The target is the molybdopterin-guanine dinucleotide biosynthesis protein B from Bacteria, and the binder is a 75-residue minibinder.

Target sequence: MKSLVHIVGKKNHGKTTLIEELIAEFVRRGMRIGTIKHSSHRHELDAPGKDSHRHRQAGGSPAAVVTPETIGVFLPRAADKDFYGVLSPLYAACDLILVEGDIDGPGLKIEVWRRGLDTVPYAAEGRDIHAVVTDDPVEVRAPRWSRRDVAALADKILATVVARRPEKA

Starting binder sequence: GSDRSVWTLRIIVILFTEDGYDEYEVFVTFLSESADGLTDDELEEIFESVEEFLEALPEYAEGEYIVTVQLINDN

Computed backbone of the complex, before any changes:
Amino acid sequence: MKSLVHIVGKKNHGKTTLIEELIAEFVRRGMRIGTIKHSSHRHELDAPGKDSHRHRQAGGSPAAVVTPETIGVFLPRAADKDFYGVLSPLYAACDLILVEGDIDGPGLKIEVWRRGLDTVPYAAEGRDIHAVVTDDPVEVRAPRWSRRDVAALADKILATVVARRPEKA
Amino acid sequence: GSDRSVWTLRIIVILFTEDGYDEYEVFVTFLSESADGLTDDELEEIFESVEEFLEALPEYAEGEYIVTVQLINDN
Repeated sequence: MKSLVHIVGKKNHGKTTLIEELIAEFVRRGMRIGTIKHSSHRHELDAPGKDSHRHRQAGGSPAAVVTPETIGVFLPRAADKDFYGVLSPLYAACDLILVEGDIDGPGLKIEVWRRGLDTVPYAAEGRDIHAVVTDDPVEVRAPRWSRRDVAALADKILATVVARRPEKA
Repeated sequence: GSDRSVWTLRIIVILFTEDGYDEYEVFVTFLSESADGLTDDELEEIFESVEEFLEALPEYAEGEYIVTVQLINDN
């Protein structure tokens, strides 16, 4: 698996927007960028393809949402395999992989934080955060990187990834 | 063609659980070498990557999931 960079932060601190801007910047530089977003939901009634799922749970005939791109399969929530490893074929040619969230996952953690949401950054809570992206005052040991200049932020991310990579294939 | 096109391979994986589901949105975004489509080499690489992923997914999974695969021209 190529280097994973997790963009983390508490709700509404701007993770998704920063990731979109970073993708645009890295692609402008000619890079191939993978991204991953994981969301957990507690009620299956909101799931895409829920008619197929409910029919199977109730013991009815198998039903599927059938499109050229869709295969209906159910998985246990606590699967023990490394899902990032399963994704390796998709990311083999990527220069970088950005993961939205998953603060406990493998890889480099970069936090996005802004004042005014009555929160403390993960970096101030002792979590393993390499840098905090913010333009607001905050007391953290990790370096603070400015949010305002996305190209400079992209440079810092790439420099960190290169410094941590043992050998490039 | 001197202009390059931006493309995204989008894969959505829905993993159903007893009380809900997990959703993984997986994207690979890149510039094609071609201005108006994907080259044959780029298409072959994508199909091989998707095929390998789809072949591995059932061994990871013990239940039901949904996979959506799209190629999106972002220009």

Every structure and every outcome below was computed by a model judging the interface; none was measured at the bench.

The first step made two swaps in the starting design, which served as the first reference. Phenylalanine went in place of Ile11, a first-strand residue that packed against the target's Leu90. Histidine went in place of Tyr21, at the start of the second strand, where the tyrosine packed on the target's His41 and Ala47 and its backbone paired with His41.

The pair probably came out behind in the prediction, so the reference stayed as it was. The model did not settle on a trustworthy arrangement for either new side chain. One possibility is that histidine, smaller and more polar than tyrosine, covered the target less well, but the two swaps cannot be separated.

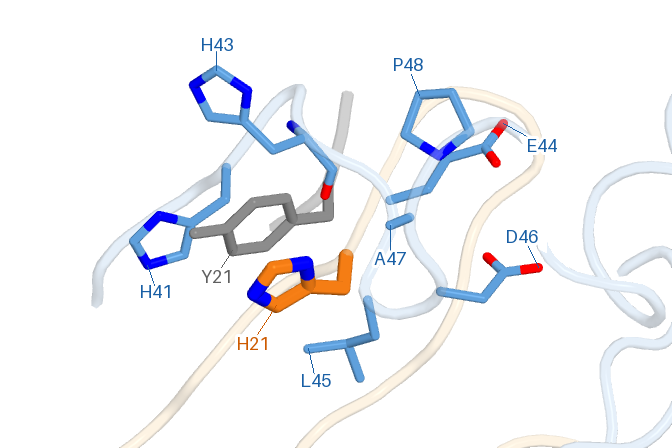
Close-up of histidine in place of Tyr21, near the target's His41, Ala47 and Pro48; the old side chain is gray, the new one orange and the target's residues blue. In every panel, a dashed line is a polar contact in that particular model; only those that persist from model to model count as bonds in the text.

The next step put serine in place of Phe27, in the middle of the second strand. The phenylalanine's backbone paired with the backbone of the target's Thr35, but its large ring had no notable contact of its own.

This single swap came out far ahead, and serine 27 became part of the reference. The backbone pairing survived, and the serine side chain added a hydrogen bond to Thr35. The binder shifted somewhat, and Ile66 lost its contact with the target's Thr70. A small polar side chain probably suits a spot beside a threonine better than a large greasy ring.

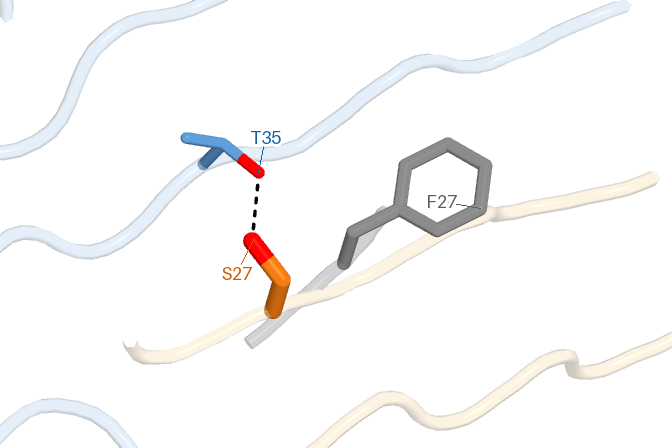
Close-up of serine in place of Phe27, with the target's Thr35.

Proline then went in place of Val26, the neighbor of that serine. The valine sat against a greasy patch of the target made by Ile36, Leu87 and Tyr91.

The variant came out behind, and the reference was kept. Proline still touched Ile36 and Leu87, and reached Leu90 instead of Tyr91, but the binder moved and Ser49 lost its hydrogen bond to the backbone of the target's Pro89. Proline is generally a poor fit within a strand, which may be why similar greasy contacts were not enough.

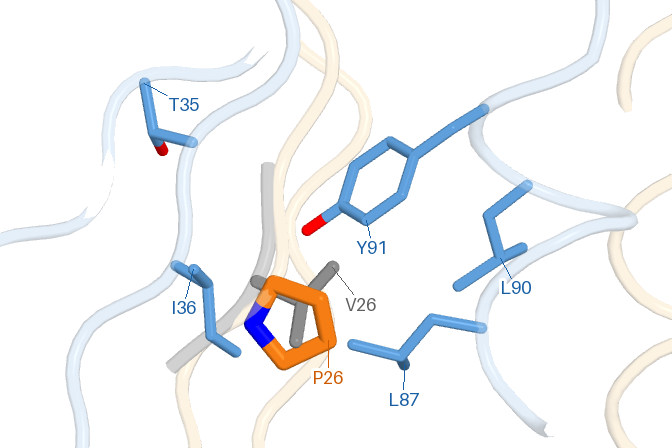
Close-up of proline in place of Val26, near the target's Ile36, Leu87, Leu90 and Tyr91, with the old binder laid onto the new pose.

The fourth step paired leucine in place of Phe30 with glutamine in place of Glu45. Phe30, late in the second strand, lay against the target's Arg32. Glu45, on the helix, came only lightly near Arg32 and Ala93.

Together they came out far behind, and neither was carried forward. Neither new side chain held a lasting contact. Elsewhere, Val6 let go of the target's Val27, Val28 let go of Arg32, and the Ser27 side chain lost its bond to Thr35, while Leu57 gained Phe83. Giving up both an aromatic ring and a negative charge near an arginine could plausibly hurt, though the step does not say which mattered more.

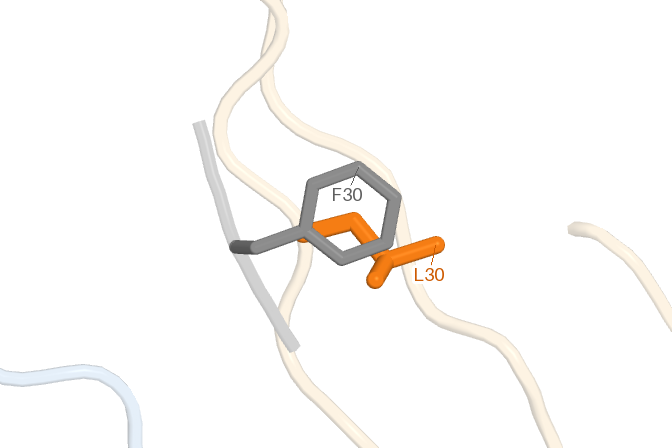
Close-up of leucine in place of Phe30, with the old binder laid onto the new pose and no target residue close enough to be drawn.

Next came tyrosine in place of Leu57 and threonine in place of Gly63. Leu57, near the end of the helix, grazed the target's Phe83 and Val86; Gly63, in the loop that follows, touched nothing steadily.

The pair came out far behind, leaving the reference unchanged. Tyrosine 57 packed on Leu75 and Val86, threonine 63 brushed Pro76 and Arg77, and nearby binder residues picked up new contacts. In exchange, Ser49 lost both its bond to the Pro89 backbone and its packing on Leu90, and Val26 lost Ile36. The bulkier tyrosine may have pushed the helix out of place, but the threonine could have contributed.

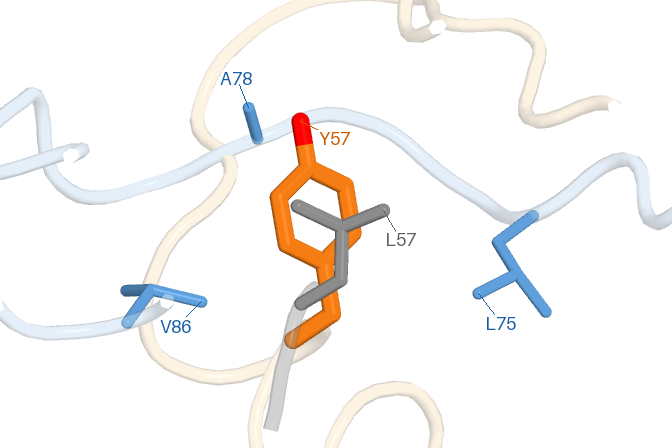
Close-up of tyrosine in place of Leu57, near the target's Leu75, Ala78 and Val86, with the old binder laid onto the new pose.

The following step returned to Val26, still packed on Ile36, Leu87 and Tyr91 in the reference, and tried asparagine there alone.

It came out behind, and valine stayed. Asparagine kept only Leu87. Leu57 gained packing on Phe83 and Val86, but Ser49 again lost its contacts with Pro89 and Leu90, and Tyr60 lost Phe83. A polar side chain facing greasy target residues is the likely trouble.

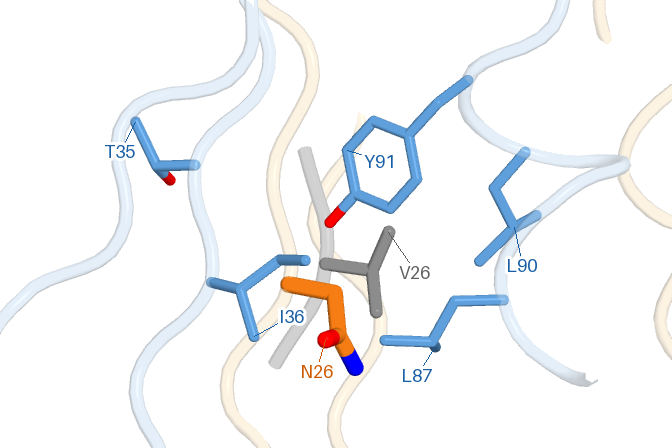
Close-up of asparagine in place of Val26, near the target's Ile36, Leu87, Leu90 and Tyr91.

Two swaps followed together: valine in place of Ile11, which packed on the target's Leu90, and tryptophan in place of Tyr24, a second-strand residue lying against the target's His38 and Phe83.

The pair came out ahead, and both swaps entered the reference. Valine 11 kept Leu90. Tryptophan 24 kept His38 and Phe83 and added Ile36, Tyr84 and Leu87. After a shift in the pose, Val26 exchanged Tyr91 for Leu90, Val28 also lost Tyr91, and the Ser27 side chain gave up its bond to Thr35. The larger aromatic surface of tryptophan is a reasonable explanation, although valine 11 came with it.

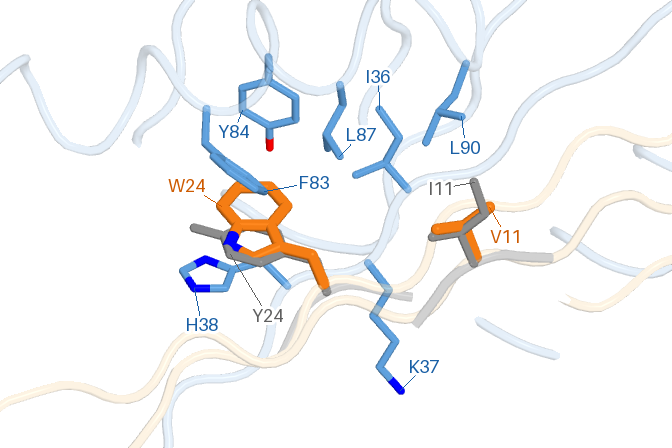
Close-up of tryptophan in place of Tyr24 and valine in place of Ile11, near the target's Ile36, His38, Phe83, Tyr84, Leu87 and Leu90, with the old binder laid onto the new pose.

The next step put glutamate in place of Asp22 and aspartate in place of Val26. Asp22 hydrogen-bonded to the target's His38 and Ser40 and packed on His38. Val26 now sat on Ile36, Leu87 and Leu90.

This combination came out far behind, and the reference held. The model gave no reliable placement for either side chain, so their new contacts cannot be described. A charge set among greasy residues at position 26 is a likely culprit, but this step alone does not clear the glutamate.

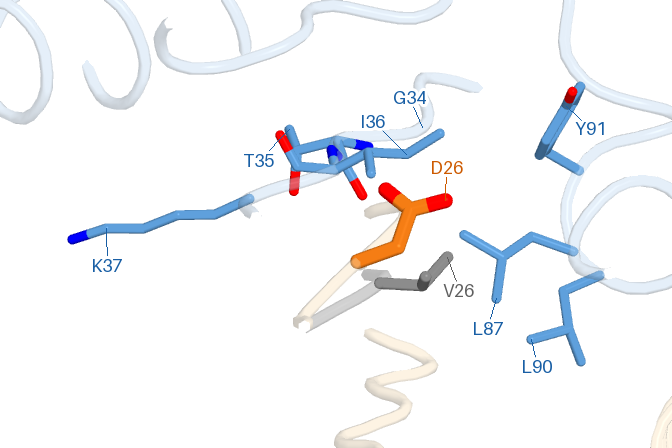
Close-up of aspartate in place of Val26, near the target's Ile36, Leu87, Leu90 and Tyr91, with the variant laid onto the earlier design's pose.

Then tyrosine went in place of Trp24, with its five target contacts at Ile36, His38, Phe83, Tyr84 and Leu87, while aspartate went in place of Ser27, which paired through its backbone with Thr35.

The two came out behind, so tryptophan and serine remained. Tyrosine kept His38, Phe83 and Leu87 but lost Ile36 and Tyr84; aspartate 27 kept the backbone pairing. The smaller aromatic surface at 24 may account for some of the loss, with the added charge at 27 as a possible partner.

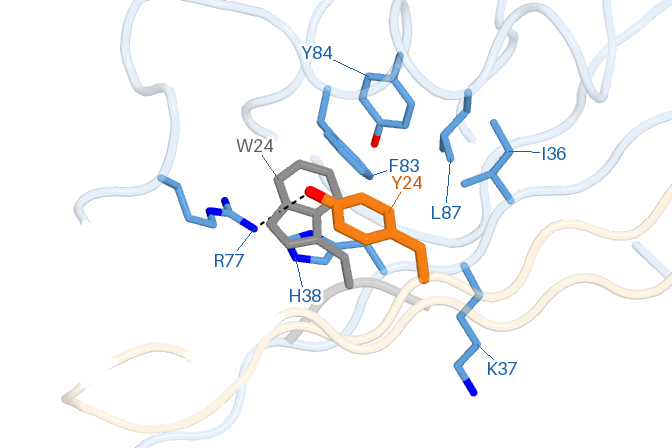
Close-up of tyrosine in place of Trp24, near the target's Ile36, His38, Phe83, Tyr84 and Leu87.

Glutamate was next tried in place of Val6, a first-strand residue packed on the target's Val27.

It came out about level, and the reference did not change. Glutamate 6 still lay against Val27, perhaps through the carbon part of its side chain.

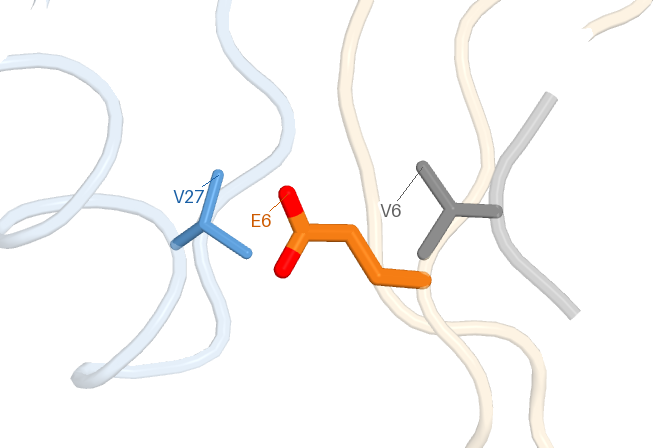
Close-up of glutamate in place of Val6, with the target's Val27.

The eleventh step combined valine in place of Ile12, which had no steady contact with the target, and alanine in place of Glu23, whose backbone paired with the target's Ser39.

The result was a near tie, and neither swap was adopted. The pose moved a little, yet alanine 23 kept the pairing and valine 12 remained without a contact. Since the backbone made the bond at 23, the side chain there was probably of little importance.

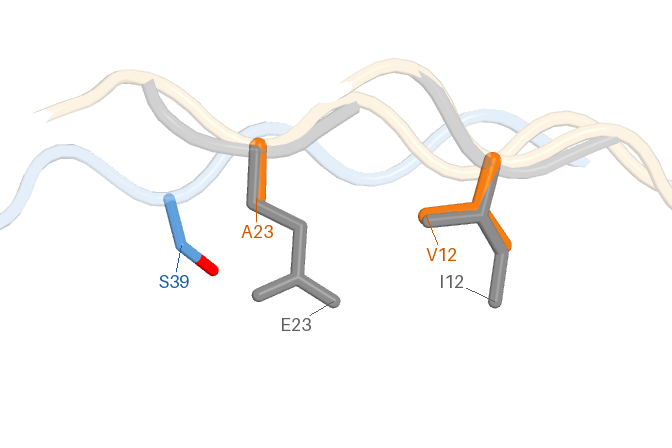
Close-up of alanine in place of Glu23 and valine in place of Ile12, near the target's Ser39, with the old binder laid onto the new pose.

Isoleucine then took the place of Leu57, the helix residue that now packed on the target's Phe83.

The prediction barely separated the two, and leucine stayed. Isoleucine held the same Phe83 contact despite a shift in the pose, as might be expected from a greasy side chain of equal size.

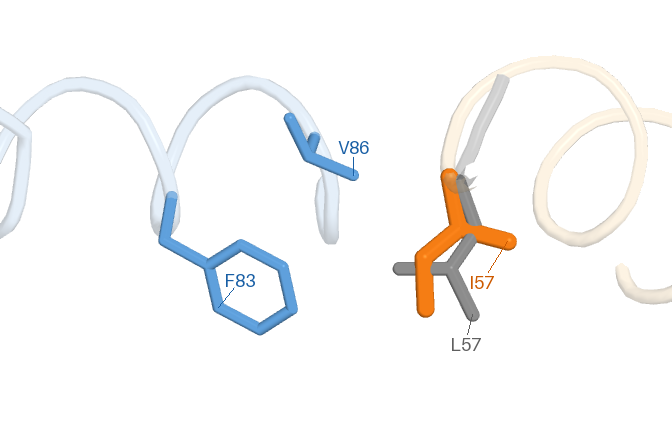
Close-up of isoleucine in place of Leu57, near the target's Phe83 and Val86, with the old binder laid onto the new pose.

In the next step, lysine replaced Glu23, still paired with Ser39 through its backbone, and alanine went in place of Val28, which packed on the target's Arg32 and Cys94.

The variant finished about even with the reference, which was retained. Lysine 23 kept the backbone pairing. Alanine 28 only skimmed Ile33, Gly34, Leu90 and Cys94, while the Ser27 side chain regained its bond to Thr35. That bond may have offset the thinner packing.

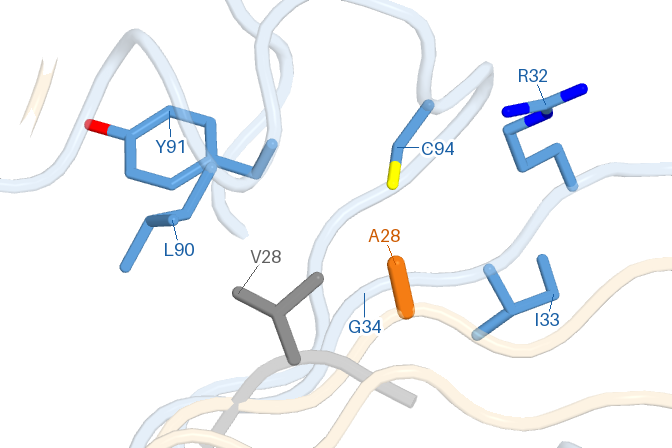
Close-up of alanine in place of Val28, near the target's Arg32, Ile33, Gly34, Leu90 and Cys94.

Leucine in place of Ile14 and methionine in place of Phe16 came next, both on the first strand. Ile14 had no steady target contact, and Phe16 lightly touched Ala47 and Pro48.

Again there was no real difference, and the reference stood. The pose shifted and neither new side chain made a lasting contact, which fits with positions that had contributed little.

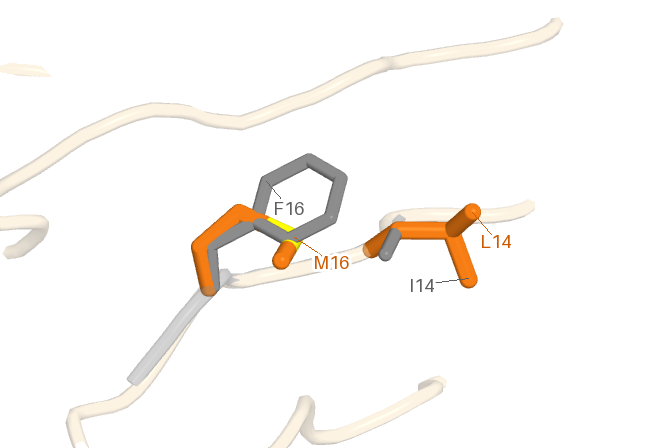
Close-up of methionine in place of Phe16 and leucine in place of Ile14, with the old binder laid onto the new pose and no target residue close enough to be drawn.

The fifteenth step brought in two glutamates, one in place of Thr17 at the end of the first strand and one in place of Pro58 on the helix. Thr17 touched nothing steadily, and Pro58 only skimmed the target's Leu75.

They came out ahead together, and both joined the reference. Neither glutamate made a steady contact itself. Instead, the pose shifted, Asp22 formed a salt bridge with the target's Arg42, the backbone of Tyr21 hydrogen-bonded to that same arginine, and Leu57 added Val86. These indirect gains may explain the result, but the contacts do not show how the glutamates led to them.

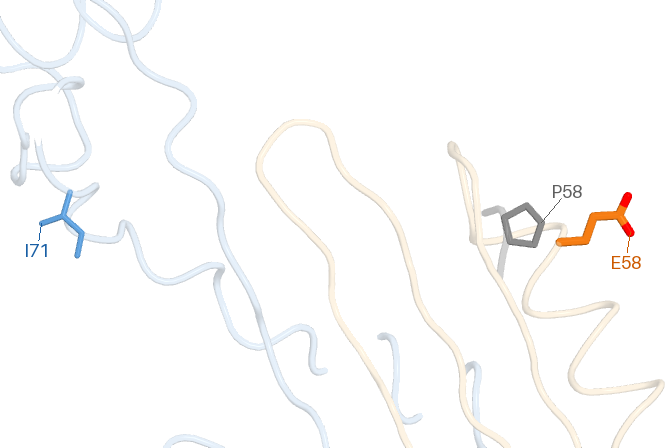
Close-up of glutamate in place of Pro58, with the target's Ile71.

Glutamate then went in place of Asp22 on its own. The aspartate hydrogen-bonded to His38 and Ser40, packed on His38 and bridged to Arg42.

The two came out about level, and aspartate was kept. Glutamate reproduced all of those contacts and also packed on Ser40, though the Tyr21 backbone lost its bond to Arg42. The shared negative charge probably matters more than the extra length.

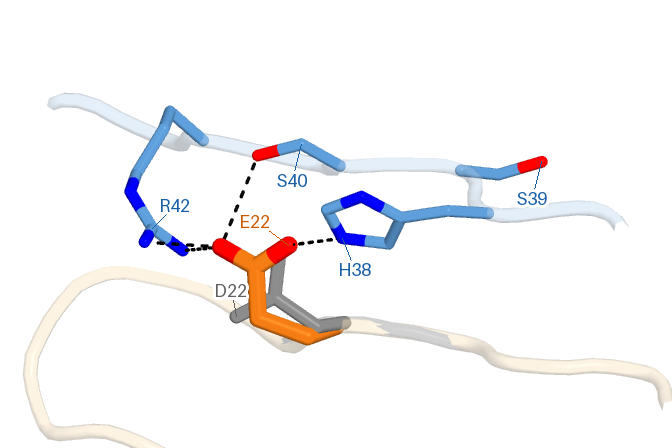
Close-up of glutamate in place of Asp22, near the target's His38, Ser40 and Arg42, with the old binder laid onto the new pose.

Another step put tryptophan in place of Thr29 and glutamate in place of Phe30. Thr29 packed on the target's Ile23 and Val27 and paired through its backbone with Ile33; Phe30 lay against Arg32.

The pair came out behind, and the reference survived. Tryptophan 29 kept the old contacts and added Ile33, Gly34 and Thr35, and glutamate 30 formed a salt bridge with Arg32, while Val28 lost its packing there. The contacts, richer on paper, do not explain the drop.

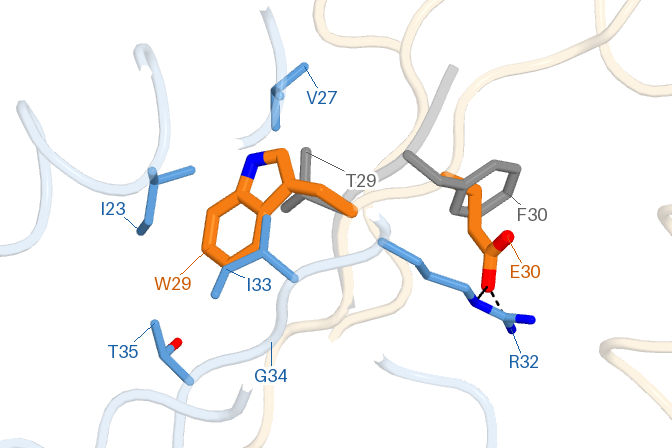
Close-up of tryptophan in place of Thr29 and glutamate in place of Phe30, near the target's Ile23, Val27, Arg32, Ile33 and Thr35, with the old binder laid onto the new pose.

The best design overall was therefore the reference set at the fifteenth step, which came out far ahead of the starting design. It carries valine 11, glutamate 17, tryptophan 24, serine 27 and glutamate 58.

Final binder sequence: GSDRSVWTLRVIVILFEEDGYDEWEVSVTFLSESADGLTDDELEEIFESVEEFLEALEEYAEGEYIVTVQLINDN

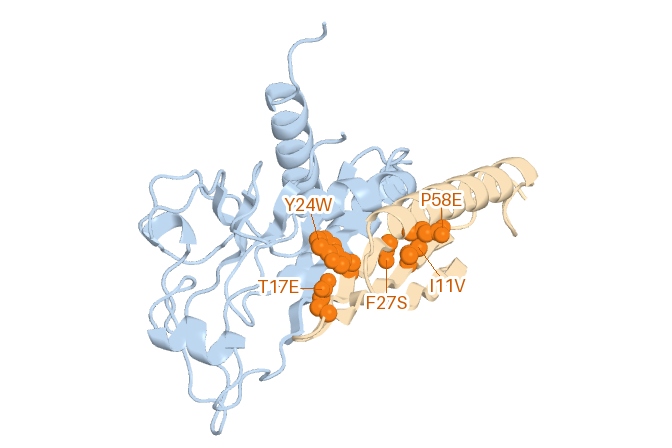
The whole final complex, with the target in pale blue, the binder in pale orange and the side chains that differ from the start as orange spheres.

For this target, the predictions favor a binder whose second strand pairs, backbone to backbone, with the target strand running from Ile33 to His41. Within that strand, position 26 wants a modest greasy side chain against Ile36, Leu87 and Leu90: proline and asparagine each fell behind alone, and aspartate did so in a pair. Position 24 appears to want a broad aromatic, with tryptophan favored over tyrosine, though other swaps came along both times. Position 27 favors small, polar serine over phenylalanine, the clearest single gain; aspartate there is doubtful.

Position 22 wants a negative charge facing His38, Ser40 and Arg42, and aspartate and glutamate served about equally. Phe30 against Arg32 is best left alone, since leucine and glutamate both fell behind, each in a pair. On the helix, position 57 accepts leucine or isoleucine near Phe83 and Val86, while tyrosine is a risk. Ser49 and Phe53, which meet the target around Pro89 and Leu90, were never changed, so their importance is only inferred from their contacts.

Position 23 looks free to vary, because its backbone does the work, and position 6 tolerated glutamate. The glutamates at 17 and 58 helped as a pair without touching the target steadily, so neither can be credited alone. Above all, avoid polar or charged groups against the greasy patch at position 26, and do not assume that more contacts mean a better predicted binder.